Scientist: The surface in question is a patch of strands and loops on a CULT domain-containing protein from Pseudomonadota, and the binder is a nanobody.

The target sequence is: MQFVLNHYWFKKNEFETDKRFREERKEDLAKERSKKILCKYCKNHITNMDDAILVEDKHTHTFSNPAGYIYTINCYQSAPGCLVAGESTDEFSWFKGYDWQLAFCNSCHEHLGWLFTNGQQFYALISDRLSQDV

The starting nanobody is: QVQLQESGGGSVQAGGSLRLSCVASGSRKHTVFIDWYRQAPGKQRELVAGITDNGHTNYGDFVKGRFTISRDNAKNTVYLQMDSLKPEDTAVYYCAALVPPKTLGGDKYWGHGTQVTVSS

This is the structural model for those sequences.
Amino acid sequence: MQFVLNHYWFKKNEFETDKRFREERKEDLAKERSKKILCKYCKNHITNMDDAILVEDKHTHTFSNPAGYIYTINCYQSAPGCLVAGESTDEFSWFKGYDWQLAFCNSCHEHLGWLFTNGQQFYALISDRLSQDV
Amino acid sequence: QVQLQESGGGSVQAGGSLRLSCVASGSRKHTVFIDWYRQAPGKQRELVAGITDNGHTNYGDFVKGRFTISRDNAKNTVYLQMDSLKPEDTAVYYCAALVPPKTLGGDKYWGHGTQVTVSS
């Protein structure tokens, strides 16, 4: 009798635990689906968390330009919300062997980062000019 | 060095039209793109329209087909044709140009602005 009652309690608790895992997993997936990367200035959709990549073993890099400005950039494989403009050049490139072009928000034209190209390509986007969709 | 001079602002009744001009002068540096921005009192500056050196154009969502940006390279001039104007279009309109960067950050130059006032 007590073993049967303990088995019933175990199945009930297992079911409730499984329901909570399903609910937590649904919430986690909804948060992941809402993790768009937006332009901080106009909220235009720039890229997604799923497009994040490692370049030289890091997603995030900190560099200075020749004028002494410090940029912390995040690397992405694609950024459909960017407008790429200007001539391609390797002058002062932060990534050996890569040319770069400026990348802007295609909605408000704020400077968001760079497209780097070397047979392959990636976007280096300035982290404090982006926001996550909440 | 690039200098930008806006003109063509003024007062107009709702439903009217204005044509803004932005004349670029100074060094012979190639501009990457030229934009029109606007700023109303107490609001943030927002992009109205832009045109790249190869003629690609884009517009702010609030434009809804009412404005047209165009470029005359022979005159170093960018135009903003503004039709079907509304009182909410009242703002100072600024021209801005991006020139090729020397420092990985691009050089952006601004005009002084021209006032557009749309009365109801």

Colleague: Every structure and change in binding here is computed, not measured. Mutations are always in the binder, and numbering runs sequentially along each chain rather than by an antibody scheme.

Scientist: The opening round combines G50→H in CDR2 with P101→G and K108→N in CDR3. The start has no reliable pose, so the old contacts are unknown. Is it correct that this variant outperforms it?

Colleague: No, it is predicted to underperform. It also lacks a reliable pose, so contacts can't explain why. The start remains the working design.

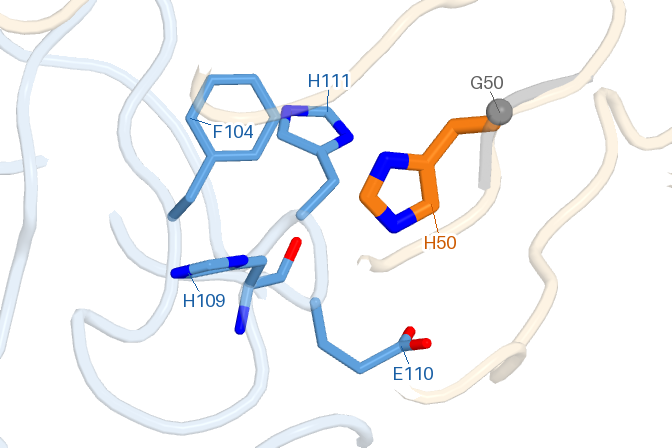
G50→H near target F104, H109, E110 and H111, with the old binder overlaid on the new pose, the old side chain gray, the new one orange and target residues blue. The close-ups each come from a single predicted structure, whose polar contacts are dashed; only those that persist from model to model count as bonds in the text.

Scientist: What verdict would you give L98→V, L104→M and K108→R, all in CDR3, again with no known old contacts?

Colleague: Favourable; predicted binding goes up, and this becomes the working design. A pose emerges in which binder M104 nestles among target F92, W94, W100, W114 and F116, with a backbone hydrogen bond to W114. Binder V98 rests on target F104, and binder R108 hydrogen-bonds to the backbone of target H109. Flexible methionine plausibly suits that aromatic pocket, but no single mutation can take the credit.

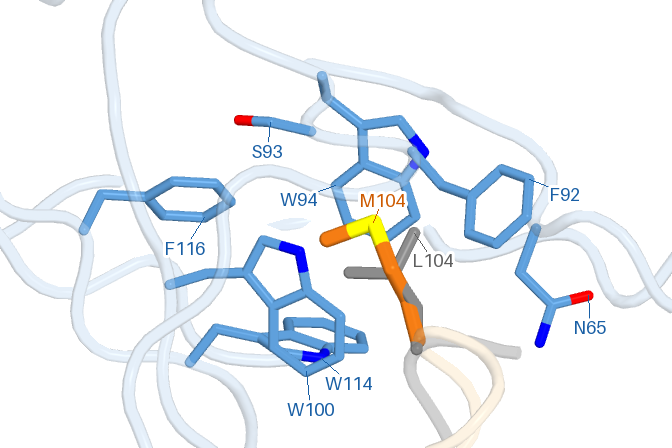
L104→M among target F92, W94, W100, W114 and F116.

Scientist: In CDR1, D35 lies against target H109 and hydrogen-bonds to it. Does D35→A hurt binding?

Colleague: Yes, it hurts predicted binding badly, and the pose becomes uncertain. Alanine can't accept a hydrogen bond from the histidine ring, which suggests this polar contact anchors the binder.

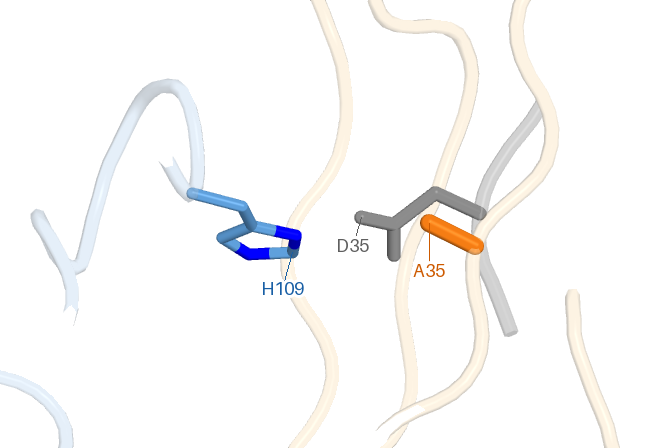
D35→A beside target H109.

Scientist: G105 in CDR3 grazes target N65, Y71 and H111. I'd welcome your opinion on whether G105→W pushes affinity up or down.

Colleague: Neither direction, the prediction suggests, so glycine stays. Tryptophan reaches target Y69, but the cost of accommodating its bulk may offset that contact.

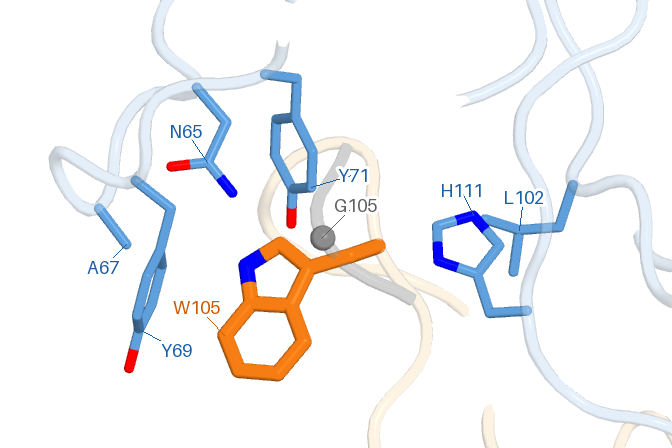
G105→W near target N65, Y69, Y71 and H111.

Scientist: How's binding affected by D35→N, back at the aspartate bonded to target H109?

Colleague: Negatively, as modelled, and no dependable pose remains. Asparagine keeps the shape and can still hydrogen-bond, perhaps why it suffers less than alanine, but the negative charge seems to matter too.

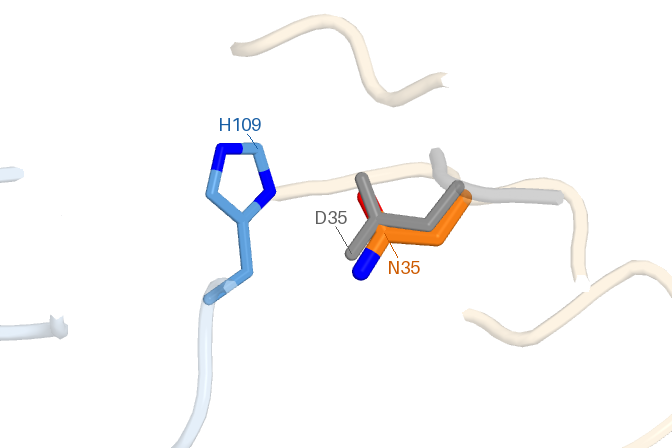
D35→N beside target H109.

Scientist: F33 in CDR1 sits against target A85, F104 and H109. Is it correct to say that F33→E outperforms the working design?

Colleague: No, it is predicted to underperform by a wide margin, with no clear placement on the target. Burying a carboxylate against that largely nonpolar patch is probably costly.

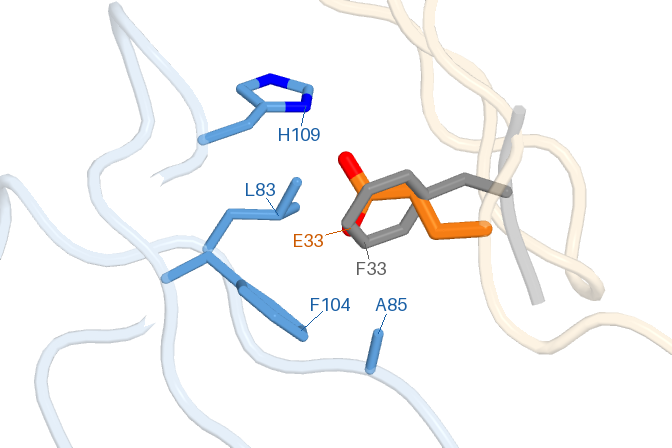
F33→E near target L83, A85, F104 and H109.

Scientist: What's your verdict on K102→R, where the CDR3 lysine only brushes target F92?

Colleague: Neutral; predicted binding is flat, and lysine stays. Arginine makes the same glancing contact and carries the same charge, so the target probably sees little difference.

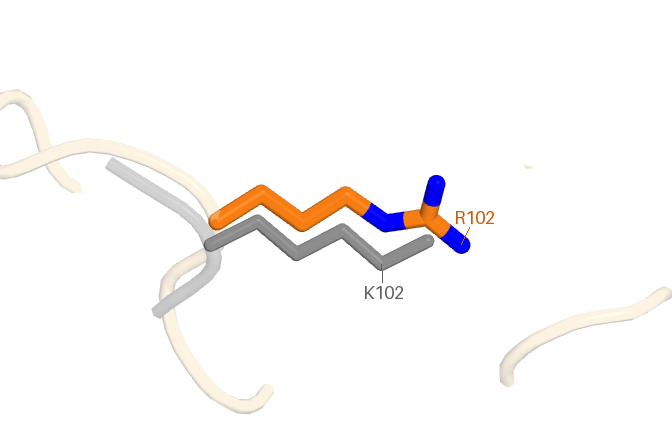
K102→R, with no target residue close enough to be drawn.

Scientist: P101 in CDR3 rests on target W100 and L102. Does P101→L hurt?

Colleague: No, computed binding is essentially unchanged, and proline stays. Leucine only skims target W100, so the proline's packing appears dispensable.

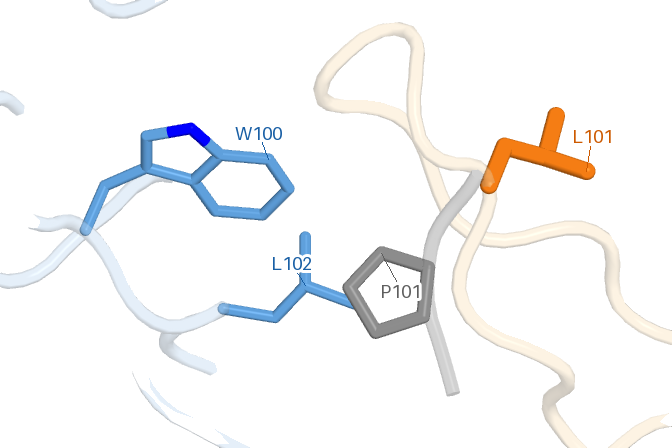
P101→L near target W100 and L102.

Scientist: This round combines N58→W in CDR2 with V98→W and G106→Y in CDR3. The asparagine hydrogen-bonds to target H109 and the backbone of target N106, the valine meets target F104, and the glycine grazes target L102 and H111. Does affinity go up or down?

Colleague: Down, in the prediction, and the pose is no longer trustworthy. Three large rings may crowd the interface and remove the asparagine's bonds, but their effects can't be separated.

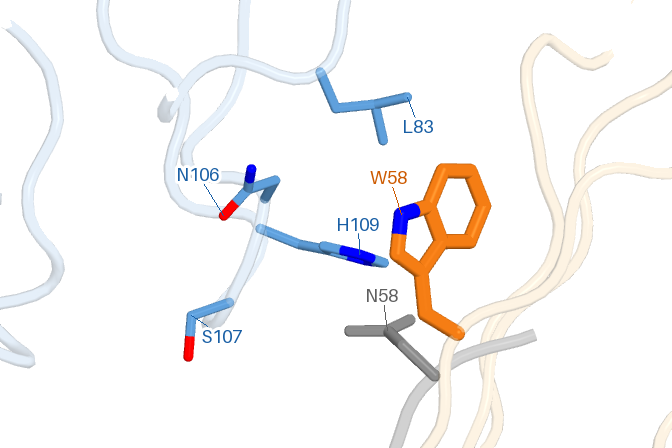
N58→W near target L83, N106, S107 and H109.

Scientist: How's binding affected by P101→T, at the proline lying on target W100 and L102?

Colleague: It isn't, really, as computed, so proline stays again. Threonine hardly reaches target W100, while binder V32 gains contact with target F104. With leucine also tolerated, this position looks permissive.

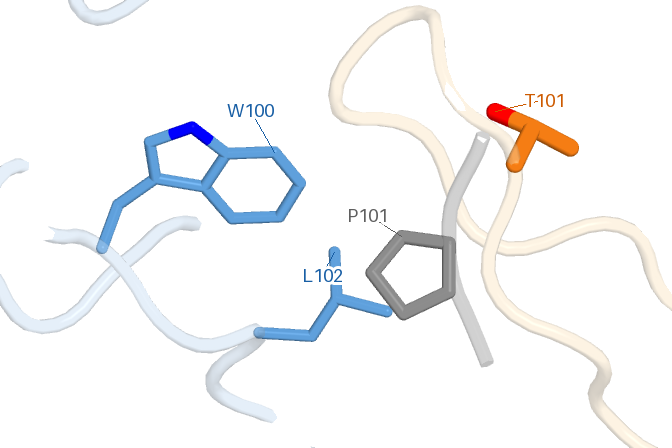
P101→T near target W100 and L102.

Scientist: Binder V98 leans on target F104. Would it be correct to say V98→K beats the working design?

Colleague: No, it is expected to bind less well, and its placement is uncertain. A long, charged side chain probably fits poorly where compact, nonpolar valine meets the ring.

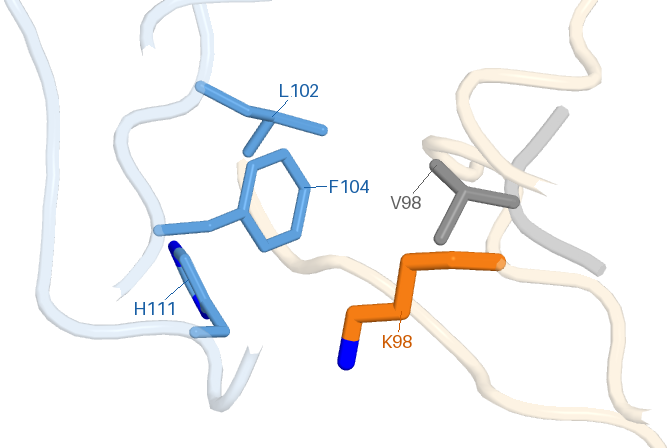
V98→K near target L102, F104 and H111.

Scientist: P100 in CDR3 has no consistent contact with the target. What verdict does P100→M get?

Colleague: Favourable; modelled binding rises, and the mutation joins the working design. The methionine lies against target W100, which binder P101 now lets go of. A longer nonpolar side chain may cover the indole better, though removing proline could also relax the loop.

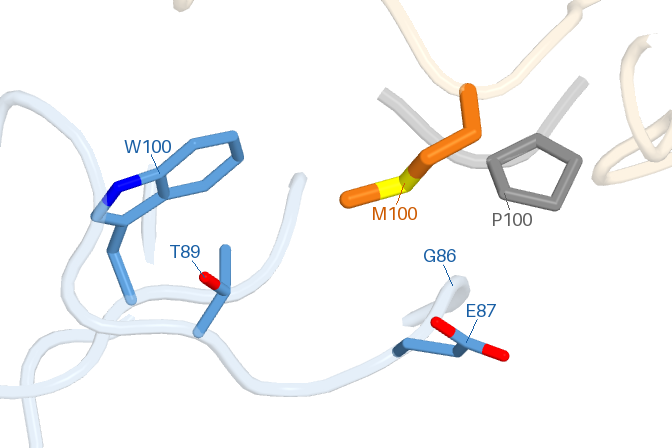
P100→M near target G86, E87, T89 and W100.

Scientist: Binder F33 now contacts target F104 and H109. Does F33→Q hurt binding?

Colleague: Yes, it is predicted to hurt. Glutamine keeps both contacts and even adds a hydrogen bond to target H109. That bond probably doesn't repay the cost of stripping water from an amide in a nonpolar spot.

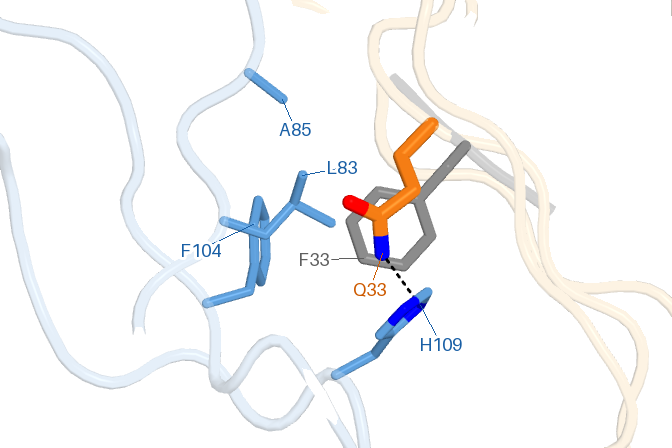
F33→Q near target L83, A85, F104 and H109.

Scientist: Take G50→D in CDR2 with T103→I and R108→K in CDR3. The glycine brushes target H109, the threonine rests on target P66, and the arginine bonds to the backbone of target H109. In your opinion, is affinity pushed up or down?

Colleague: Sharply down, by prediction, with no credible pose. Crowding by the aspartate or loss of the arginine's bond could contribute, but this round isolates none of the three.

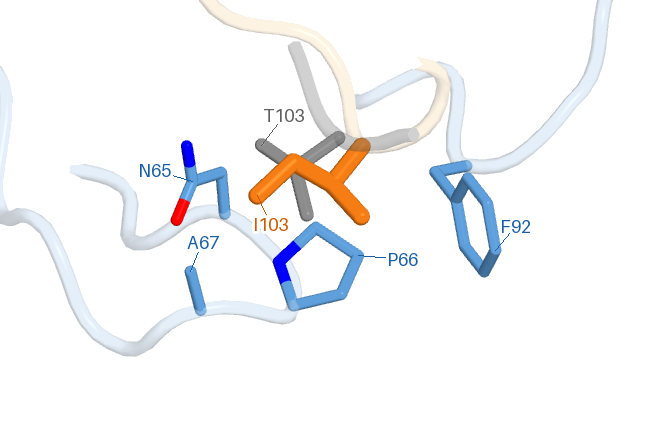
T103→I near target N65, P66, A67 and F92.

Scientist: How's binding affected by V32→D, D35→Y and G50→S together? The CDR1 valine covers target A85 and G86, the aspartate bonds to target H109, and the glycine just reaches that histidine.

Colleague: Very negatively, as modelled. Binder D32 finds no steady partner. Binder Y35 lies against target H109 and bonds to its backbone, and binder S50 also bonds to that histidine. Elsewhere, binder F33, Y37 and T52 gain contacts with target L83, E110 and H109 respectively. But binder L47 loses target H109, and binder N58 loses its bonds to target N106 and H109. The new contacts seem a poor trade for the old ones.

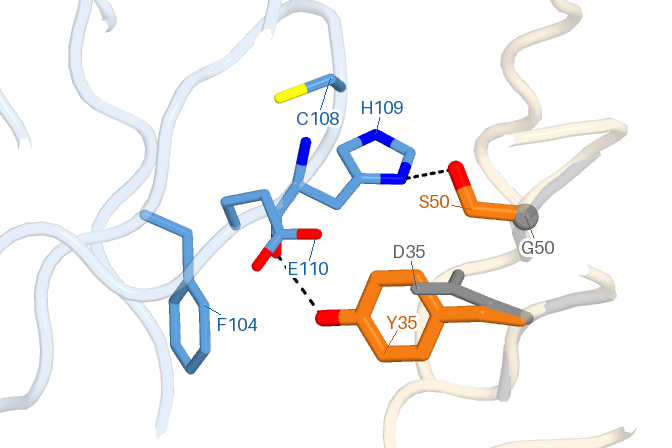
D35→Y and G50→S near target F104, C108, H109 and E110, with the old binder overlaid on the new pose.

Scientist: Is it correct that G50→S alone, at that glycine skimming target H109, outperforms the working design?

Colleague: No, predicted binding is far weaker. Serine hydrogen-bonds to target H109, but binder N58 stops packing against it. The histidine probably needs the room glycine leaves, which also fits the rounds with histidine or aspartate here. This mutation could explain much of the previous round's drop.

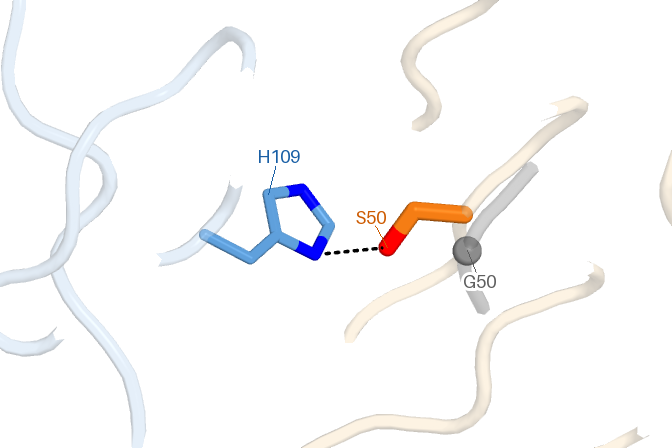
G50→S beside target H109.

Scientist: What verdict would you give F33→L, at the phenylalanine touching target F104 and H109?

Colleague: Favourable; computed binding goes up, and leucine enters the working design. It keeps both contacts, while binder V32 gains target L102 and F104, and binder T52 gains target A85. Binder M104 loses its backbone bond to target W114. Leucine is nonpolar, unlike glutamate and glutamine, and being smaller than phenylalanine may let its neighbours settle closer.

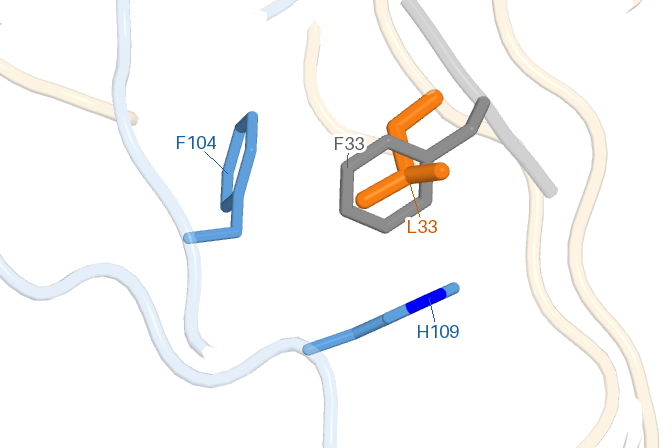
F33→L beside target F104 and H109.

Scientist: Which design comes out best overall?

Colleague: The one carrying F33→L, L98→V, P100→M, L104→M and K108→R. It is predicted to bind far better than the start, with moderate confidence in the modelled interface.

Its sequence is: QVQLQESGGGSVQAGGSLRLSCVASGSRKHTVLIDWYRQAPGKQRELVAGITDNGHTNYGDFVKGRFTISRDNAKNTVYLQMDSLKPEDTAVYYCAAVVMPKTMGGDRYWGHGTQVTVSS

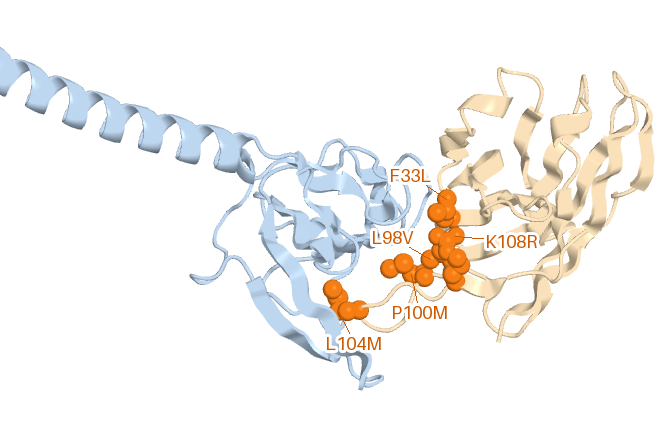
The final complex, with the target pale blue, the binder pale orange and side chains that differ from the start as orange spheres.

Scientist: So what does this target want from a binder?

Colleague: The predictions favour medium-sized nonpolar side chains on its aromatic residues: binder M104 in the pocket of target F92, W94, W100, W114 and F116, binder M100 on target W100, and binder V32, L33 and V98 around target F104. Binder V98, M104 and R108 arrive together, so their separate shares are uncertain.

They also favour a precise polar setting for target H109, with hydrogen bonds from binder D35 and N58, binder R108 reaching its backbone, and binder G50 leaving room. Binder positions 101, 102 and 105 tolerate the substitutions tried, without gain.

The predictions argue against a side chain at binder position 50, replacing the aspartate at 35, polar residues at 33 and lysine at 98. An extra hydrogen bond to target H109 is not enough in itself, since both binder Q33 and S50 make one while predicted binding falls.